# A nanobody against a TonB C-terminal domain

The nanobody covered a β-strand of its target and the proline-rich N-terminal stretch beside it, a largely nonpolar surface interrupted by acidic side chains. The target was a TonB C-terminal domain-containing protein from Xanthomonadaceae.

Target sequence: MPMQGQMPPPRYPSAALRRGDAGDVVVRVDVDAAGNPGGVTLVQRSGSRDLDRAAMEAVRHWRFHPAQRNGQPIAGSLDIPFEFKPAQ

Starting nanobody: QLQLVETGGGLVKPGGSLRLSCVVSGFTLSKSIMAWVRQAPGKELEWVSDIYSRTNQTYYADSVKGRFTISTDNAKNTLYLQMSSLKPEDTAVYYCARILFRPNANKTYWGQGTQVTVSS

Co-folded model of the target and the binder:
């Protein structure tokens, strides 16, 4: 799980915003037993490479609580949905 | 229109159990990130548990691990918090929340809250 206050949002890429690109992105992030983000892959593409890249880049700066099994932290993965809509 | 409605709060003795429910509308529960957040009198909000409904991955604050279980029933559009081994320290207003990650600013949608009181 992402740590509260450790989830800086992505920026809407200027080129994508000018083109009117919009959509939902789902990013899978691998989280190690220490809570650090590792591999980042797309589960659901928005239809815009710029939006997809923005979401993937954002999660690399996040901090996470690791998954638990029997009270022990373990590595795991998490699917994070992002919604890109033009402002307002 | 988006709505989150909590029920199931009440008065319970220490060691007892309650199940909180949050009925949702205006969004797809099975694709959502949902949370239970509580506020005891005079205290800051505490994020108790989260669930990523898409994968059923869950998180629990240390204060409730082993005692609380978050779950969803997508057919009923309902989020649950099963609470057991309740302690007086669990007394709080419990809020259902939906978390949405967006560019520039994340958004949290809140229910009205339901009171849980754990007292002898």
């Amino acid at each position: 799980m992402p740590m509260q206050g450790q989830m800086p949002p992505p920026r809407y890429p200027s080129a994508a915003l000018r083109r009117g690109d919009a959509g939902d992105v789902v990013v899978r992030v691998d989280v190690d037993a220490a809570g650090n983000p590792g591999g980042v892959t797309l589960v659901q593409r928005s239809g815009s490479r710029d939006l997809d890249r923005a979401a993937m880049e954002a999660v690399r700066h996040w901090r996470f609580h690791p998954a638990q099994r029997n009270g022990q932290p373990i590595a795991g993965s998490l699917d994070i949905p992002f919604e890109f809509k033009p402002a307002q | 229109q988006l709505q989150l409605v909590e029920t199931g709060g009440g008065l319970v003795k220490p060691g007892g159990s309650l199940r909180l429910s949050c009925v949702v509308s205006g969004f797809t529960l099975s694709k959502s990130i949902m949370a239970w957040v509580r506020q005891a009198p005079g205290k800051e909000l505490e994020w108790v548990s989260d669930i990523y409904s898409r994968t059923n991955q869950t998180y629990y604050a240390d204060s409730v691990k082993g005692r609380f279980t978050i779950s969803t029933d997508n057919a009923k559009n309902t989020l649950y918090l099963q609470m057991s081994s309740l302690k007086p320290e669990d007394t709080a207003v419990y809020y259902c929340a939906r978390i949405l990650f967006r560019p520039n600013a994340n958004k949290t949608y809140w229910g009205q809250g339901t009171q849980v009181t754990v007292s002898s």

All structures were predicted, and every judgment of binding was computed from them, not measured. Numbering ran sequentially along each chain, without an antibody scheme.

At the start, the binder's CDR2 loop lay over target Met1 and Leu78 to Ile80, CDR1 met target Pro81, and CDR3 continued along the strand to target Phe84. Each variant was built on the parent sequence, meaning the best design up to that point.

## CDR2 and CDR3 along the target strand

My read on alanine in place of binder Arg102, with aspartate in place of Pro103, was a probable loss in predicted affinity. Arg102 had only grazed the target, whereas Pro103 had rested against target Pro10, Tyr12 and Phe84. The variant could not be placed reliably. A carboxylate would plausibly suit that nonpolar patch poorly, though the two replacements were not separated.

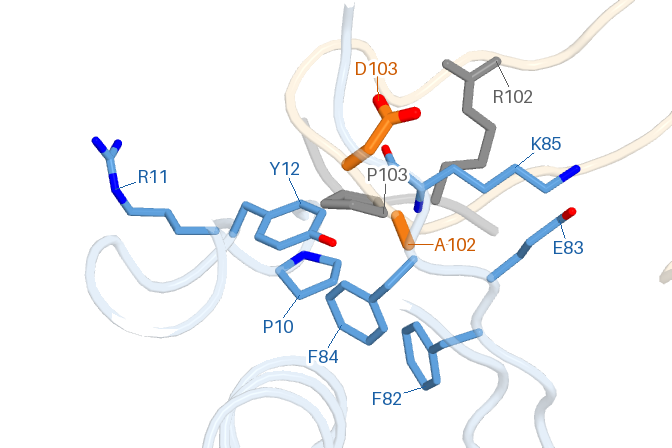
Aspartate in place of Pro103 and alanine in place of Arg102 near target Pro10, Tyr12 and Phe84, with old side chains gray, new ones orange and target residues blue. In every panel, a dashed line is a polar contact in that particular model; a bond that most other predictions lack is treated as absent in the text.

Relative to the parent sequence, a variant with phenylalanine in place of Tyr52 and glycine in place of Pro103 was predicted to bind about the same. Phe52 kept target Met1, Pro2 and Leu78 but lost Asp79 and Ile80. Gly103 exchanged the proline's packing for a backbone hydrogen bond with target Glu83, and binder Asn104 picked up target Tyr12. Gains and losses may have cancelled, and the parent sequence stayed.

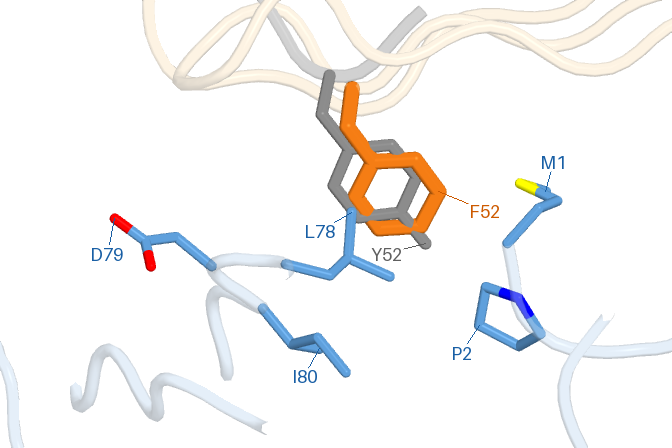
Phenylalanine in place of Tyr52, beside target Met1, Pro2 and Leu78 to Ile80.

Next to the parent sequence, the variant with lysine in place of Tyr52 and valine in place of Thr55 bound worse in the prediction. The tyrosine had spanned the target's N-terminus and strand, and the threonine had touched target Asp79. No dependable pose emerged, so I could only infer that a flexible, charged side chain stood in poorly for the ring.

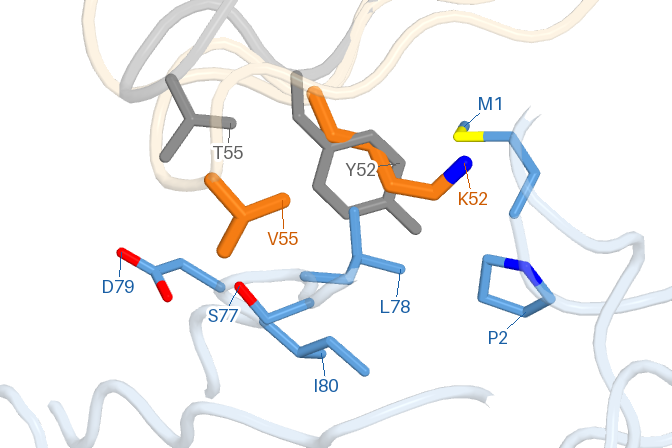
Lysine in place of Tyr52 and valine in place of Thr55, laid onto the earlier design's pose near target Met1, Leu78 and Asp79.

It seemed from the modelling that leucine in place of Gln57, with phenylalanine in place of Arg102, weakened binding. Gln57 had hydrogen-bonded to the backbone of target Ser77 and leaned on Leu78. A leucine side chain cannot make that bond, but with the binding geometry uncertain, either replacement could have been responsible.

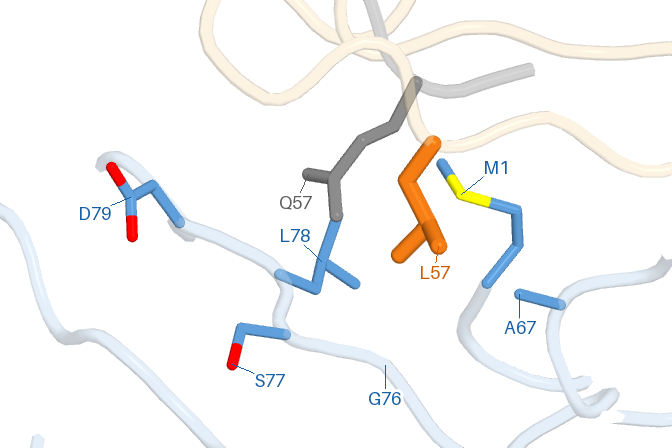
Leucine in place of Gln57, near target Ser77, Leu78 and Asp79.

With tryptophan in place of Pro103 and tyrosine in place of Asn104, the binder was expected to engage the target less readily. The original pair had fitted against target Pro10, Tyr12 and Phe84, with a backbone hydrogen bond from Asn104 to that proline. Two bulky rings may have crowded this turn, although no trustworthy complex was available to show it. The starting design remained the parent sequence.

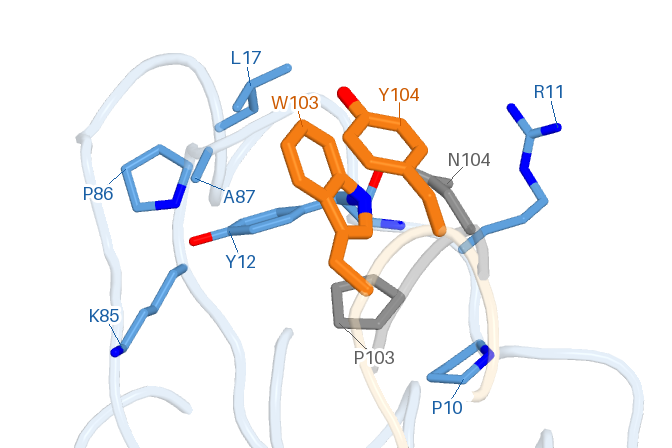
Tryptophan in place of Pro103 and tyrosine in place of Asn104, near target Pro10, Arg11 and Tyr12.

## The nonpolar surface around target Leu78 and Ile80

I read tryptophan in place of both Ile33 and Tyr52 as a probable gain in computed affinity. Ile33 had touched only target Pro81, while Trp33 reached Met1, Pro2 and Leu78. Trp52 lay along target Leu78, Asp79 and Pro81 and hydrogen-bonded to the Asp79 backbone. Binder Phe101 also gained target Pro81. Broader nonpolar coverage apparently outweighed binder Arg54 losing its contact with target Val26 and its salt bridge to Asp79. Both replacements were carried forward.

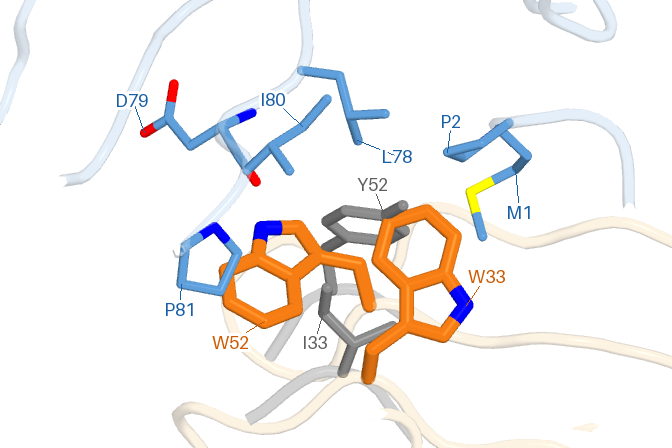
Tryptophans in place of Ile33 and Tyr52, with target Met1, Pro2 and Leu78 to Pro81.

Relative to this new parent sequence, arginine in place of Phe101 was predicted to bind far worse. The phenyl ring had nestled among target Met7, Trp62, Ile80, Pro81 and Phe82, while its backbone paired with Glu83. The variant had no convincing placement. This single replacement suggested that the hydrophobic pocket could not accommodate a positive charge.

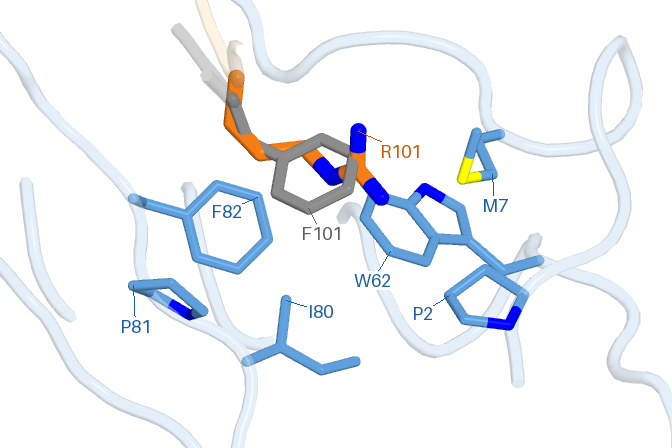
Arginine in place of Phe101, among target Met7, Trp62, Ile80 and Phe82.

Next to the parent sequence, the variant with phenylalanine in place of Asp50 and serine in place of Thr55 was modelled as binding better. Asp50 had hydrogen-bonded to target Gln4, whereas Phe50 settled against Met1 and Leu78. Ser55 only brushed target Asp79, and Thr55 had made no steady contact. The binder's tryptophans also shifted: Trp33 left target Met1, gained Pro81 and took over the Asp79 backbone bond, while Trp52 reached Val26. Removing a charge beside nonpolar residues may have helped. Both replacements entered the parent sequence.

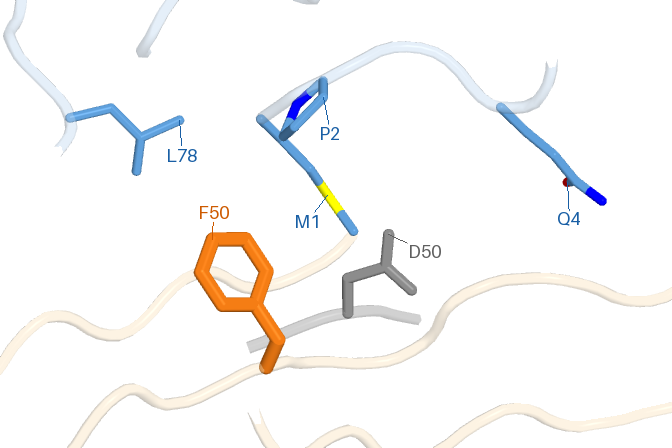
Phenylalanine in place of Asp50, near target Met1, Gln4 and Leu78.

## The flanks at target Asp79 and Pro10

The variant with arginine in place of Gln57 and valine in place of Arg102 seemed, by prediction, to bind far less strongly than the parent sequence. Gln57 had contacted target Leu78 and bonded to the Asp79 backbone. Arg57 formed a salt bridge with Asp79 and a hydrogen bond to Ser77, but came close to target Arg28. Val102 met target Glu83, and binder Pro103 lost target Pro10. Charge repulsion, a disturbed CDR3, or both may have outweighed the new salt bridge.

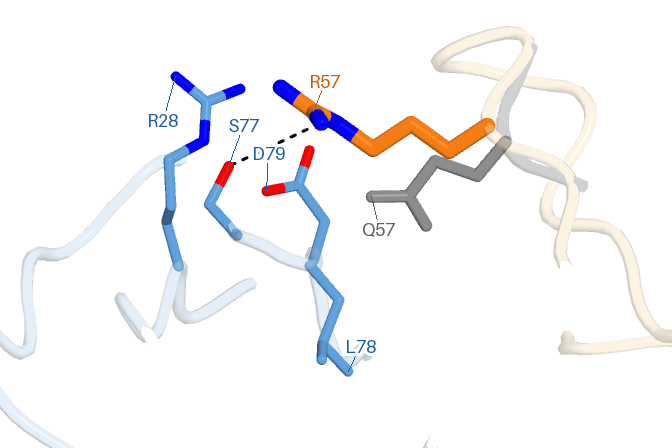
Arginine in place of Gln57, with target Arg28, Ser77 and Asp79.

Given glycine in place of Pro103 and serine in place of Asn104, the nanobody was computed to bind far less readily. No reliable pose replaced the old contacts with target Pro10, Tyr12 and Phe84. Glycine had been tolerated earlier, in a different background, when Asn104 made new contacts with Tyr12. Replacing both residues perhaps loosened the loop and removed that compensation.

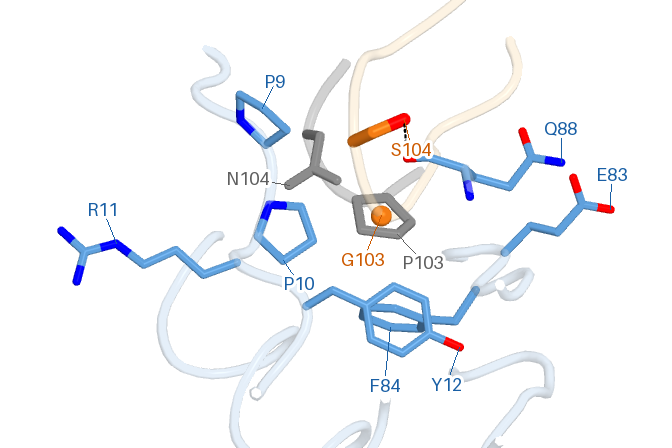
Glycine in place of Pro103 and serine in place of Asn104, near target Pro10, Tyr12 and Phe84.

## The centre of the site, from target Met1 to Pro81

My read on glutamine in place of Trp33, with isoleucine in place of Trp52, was a likely drop in modelled affinity. The tryptophans had together covered target Pro2, Val26 and Leu78 through Pro81. Gln33 touched only Pro81, and Ile52 only Leu78. New hydrogen bonds from binder Trp47 and Gln57 to target Gln4 and Ser77 apparently did not repay the lost aromatic surface.

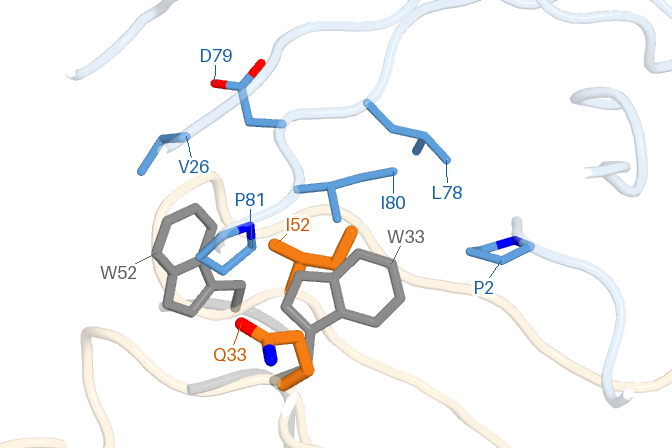
Glutamine in place of Trp33 and isoleucine in place of Trp52, with target Pro2, Val26 and Leu78 to Pro81.

Relative to the parent sequence, tyrosine in place of Ser32 with aspartate in place of Phe50 gave far worse predicted binding. Ser32 had lacked a steady contact, and Tyr32 only skimmed target Glu83. Asp50 kept target Met1 but lost Leu78, while binder Trp33, Trp52 and Tyr59 lost target Pro2, Val26 and Leu78, respectively. This fitted the idea that a carboxylate was unwelcome here, although the tyrosine could have contributed.

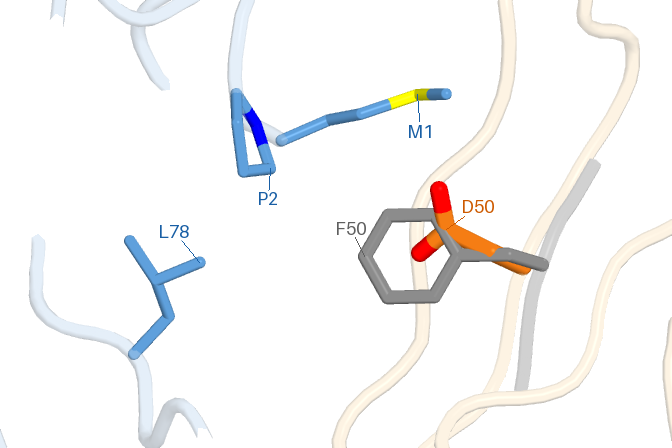
Aspartate in place of Phe50, beside target Met1, Pro2 and Leu78.

Next to the parent sequence, the variant with leucine in place of Phe101 was computed to bind worse. Leucine retained target Trp62, Pro81 and Phe82 and the backbone bond to Glu83, but no longer reached Ile80. The penalty was milder than for arginine, as might be expected of a side chain that stayed hydrophobic but underfilled the pocket.

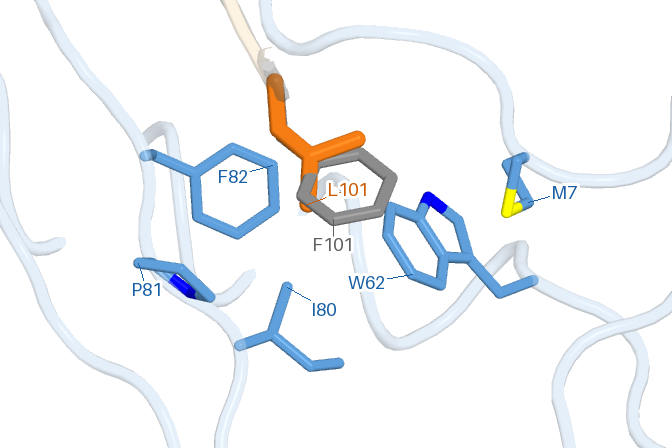
Leucine in place of Phe101, among target Trp62, Ile80, Pro81 and Phe82.

It seemed that tyrosine in place of Trp52 strengthened predicted binding. The smaller ring kept target Asp79 and Pro81 and gave up Val26. Binder Ser55 now hydrogen-bonded to target Asp79, and binder Tyr59 moved from target Leu78 to Met1. Tyrosine may have let CDR2 settle closer to the strand, and the result hinted that the earlier double-tryptophan gain owed more to position 33. Tyr52 was carried forward.

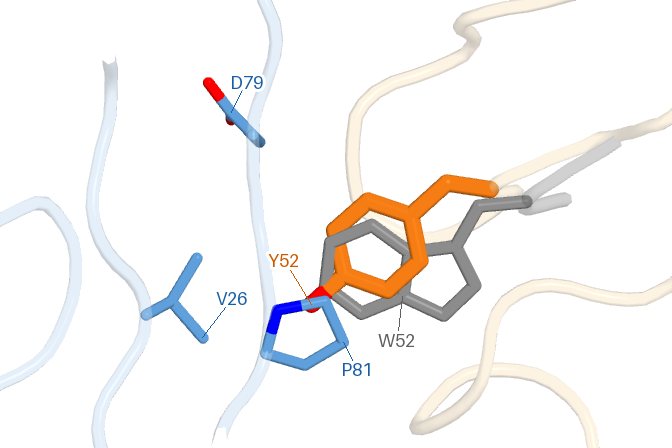
Tyrosine in place of Trp52, with target Val26, Asp79 and Pro81.

## The target's Trp62 pocket and N-terminal stretch

Carrying leucine in place of Phe101 and tyrosine in place of Asn106, the nanobody was predicted to bind less readily than the parent sequence. Leu101 lost target Trp62 and Ile80. Where Asn106 had made only glancing contact, Tyr106 lay against target Met7, Pro9 and Trp62 and hydrogen-bonded to the backbone of Met7 and Pro8. Binder Arg102 gained a salt bridge to target Glu83, while binder Lys31 lost one to target Asp24. The added contacts at the rim apparently could not offset a poorly filled pocket.

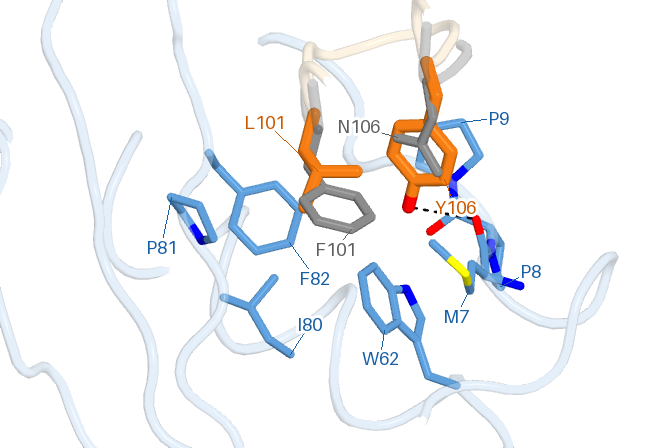
Leucine in place of Phe101 and tyrosine in place of Asn106, near target Met7, Pro9, Trp62 and Phe82.

I read asparagine in place of Phe50, with valine in place of Leu100, as a probable gain in predicted affinity. Asn50 kept target Met1 but lost Leu78, and Val100 touched target Glu83 as leucine had. The binder also lost the Lys31 salt bridge and the hydrogen bond from Trp33 to the backbone of target Asp79. The contacts did not explain the improvement. Both replacements were kept.

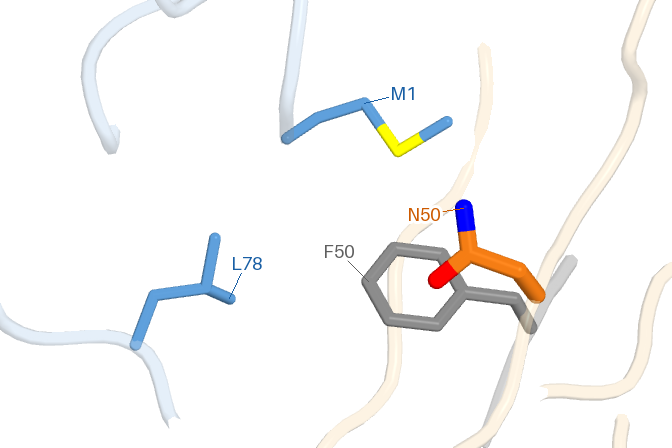
Asparagine in place of Phe50, beside target Met1 and Leu78.

## The whole interface

That variant was the best overall, with a confidently modelled interface and far better predicted binding than the start. It differed from the starting nanobody by Trp33, Asn50, Ser55 and Val100.

Final nanobody: QLQLVETGGGLVKPGGSLRLSCVVSGFTLSKSWMAWVRQAPGKELEWVSNIYSRSNQTYYADSVKGRFTISTDNAKNTLYLQMSSLKPEDTAVYYCARIVFRPNANKTYWGQGTQVTVSS

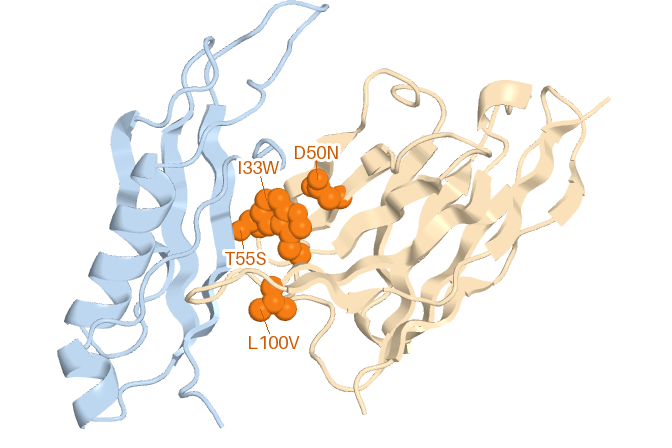
The whole final complex, with the target pale blue, the binder pale orange and side chains that differ from the start as orange spheres.

The predictions favored a binder that laid aromatic rings along the target strand. Phenylalanine at binder position 101 filled the pocket by target Trp62, Ile80 and Phe82, and outperformed both leucine and arginine. Tryptophan at 33 covered target Pro2, Leu78, Ile80 and Pro81, and beside it tyrosine was preferred to tryptophan at 52.

Around this core, the favored designs used neutral side chains, though the evidence came from paired replacements. They had asparagine or phenylalanine at 50 against target Met1, and Ser55 and Gln57 hydrogen-bonding to target Asp79. They also kept Pro103 against target Tyr12 and Phe84, with Asn104 bonded to the backbone of target Pro10. The predictions disfavored variants that put a charge at 50, 52, 57, 101 or 103, traded the core rings for nonaromatic side chains, or replaced Pro103 and Asn104 together.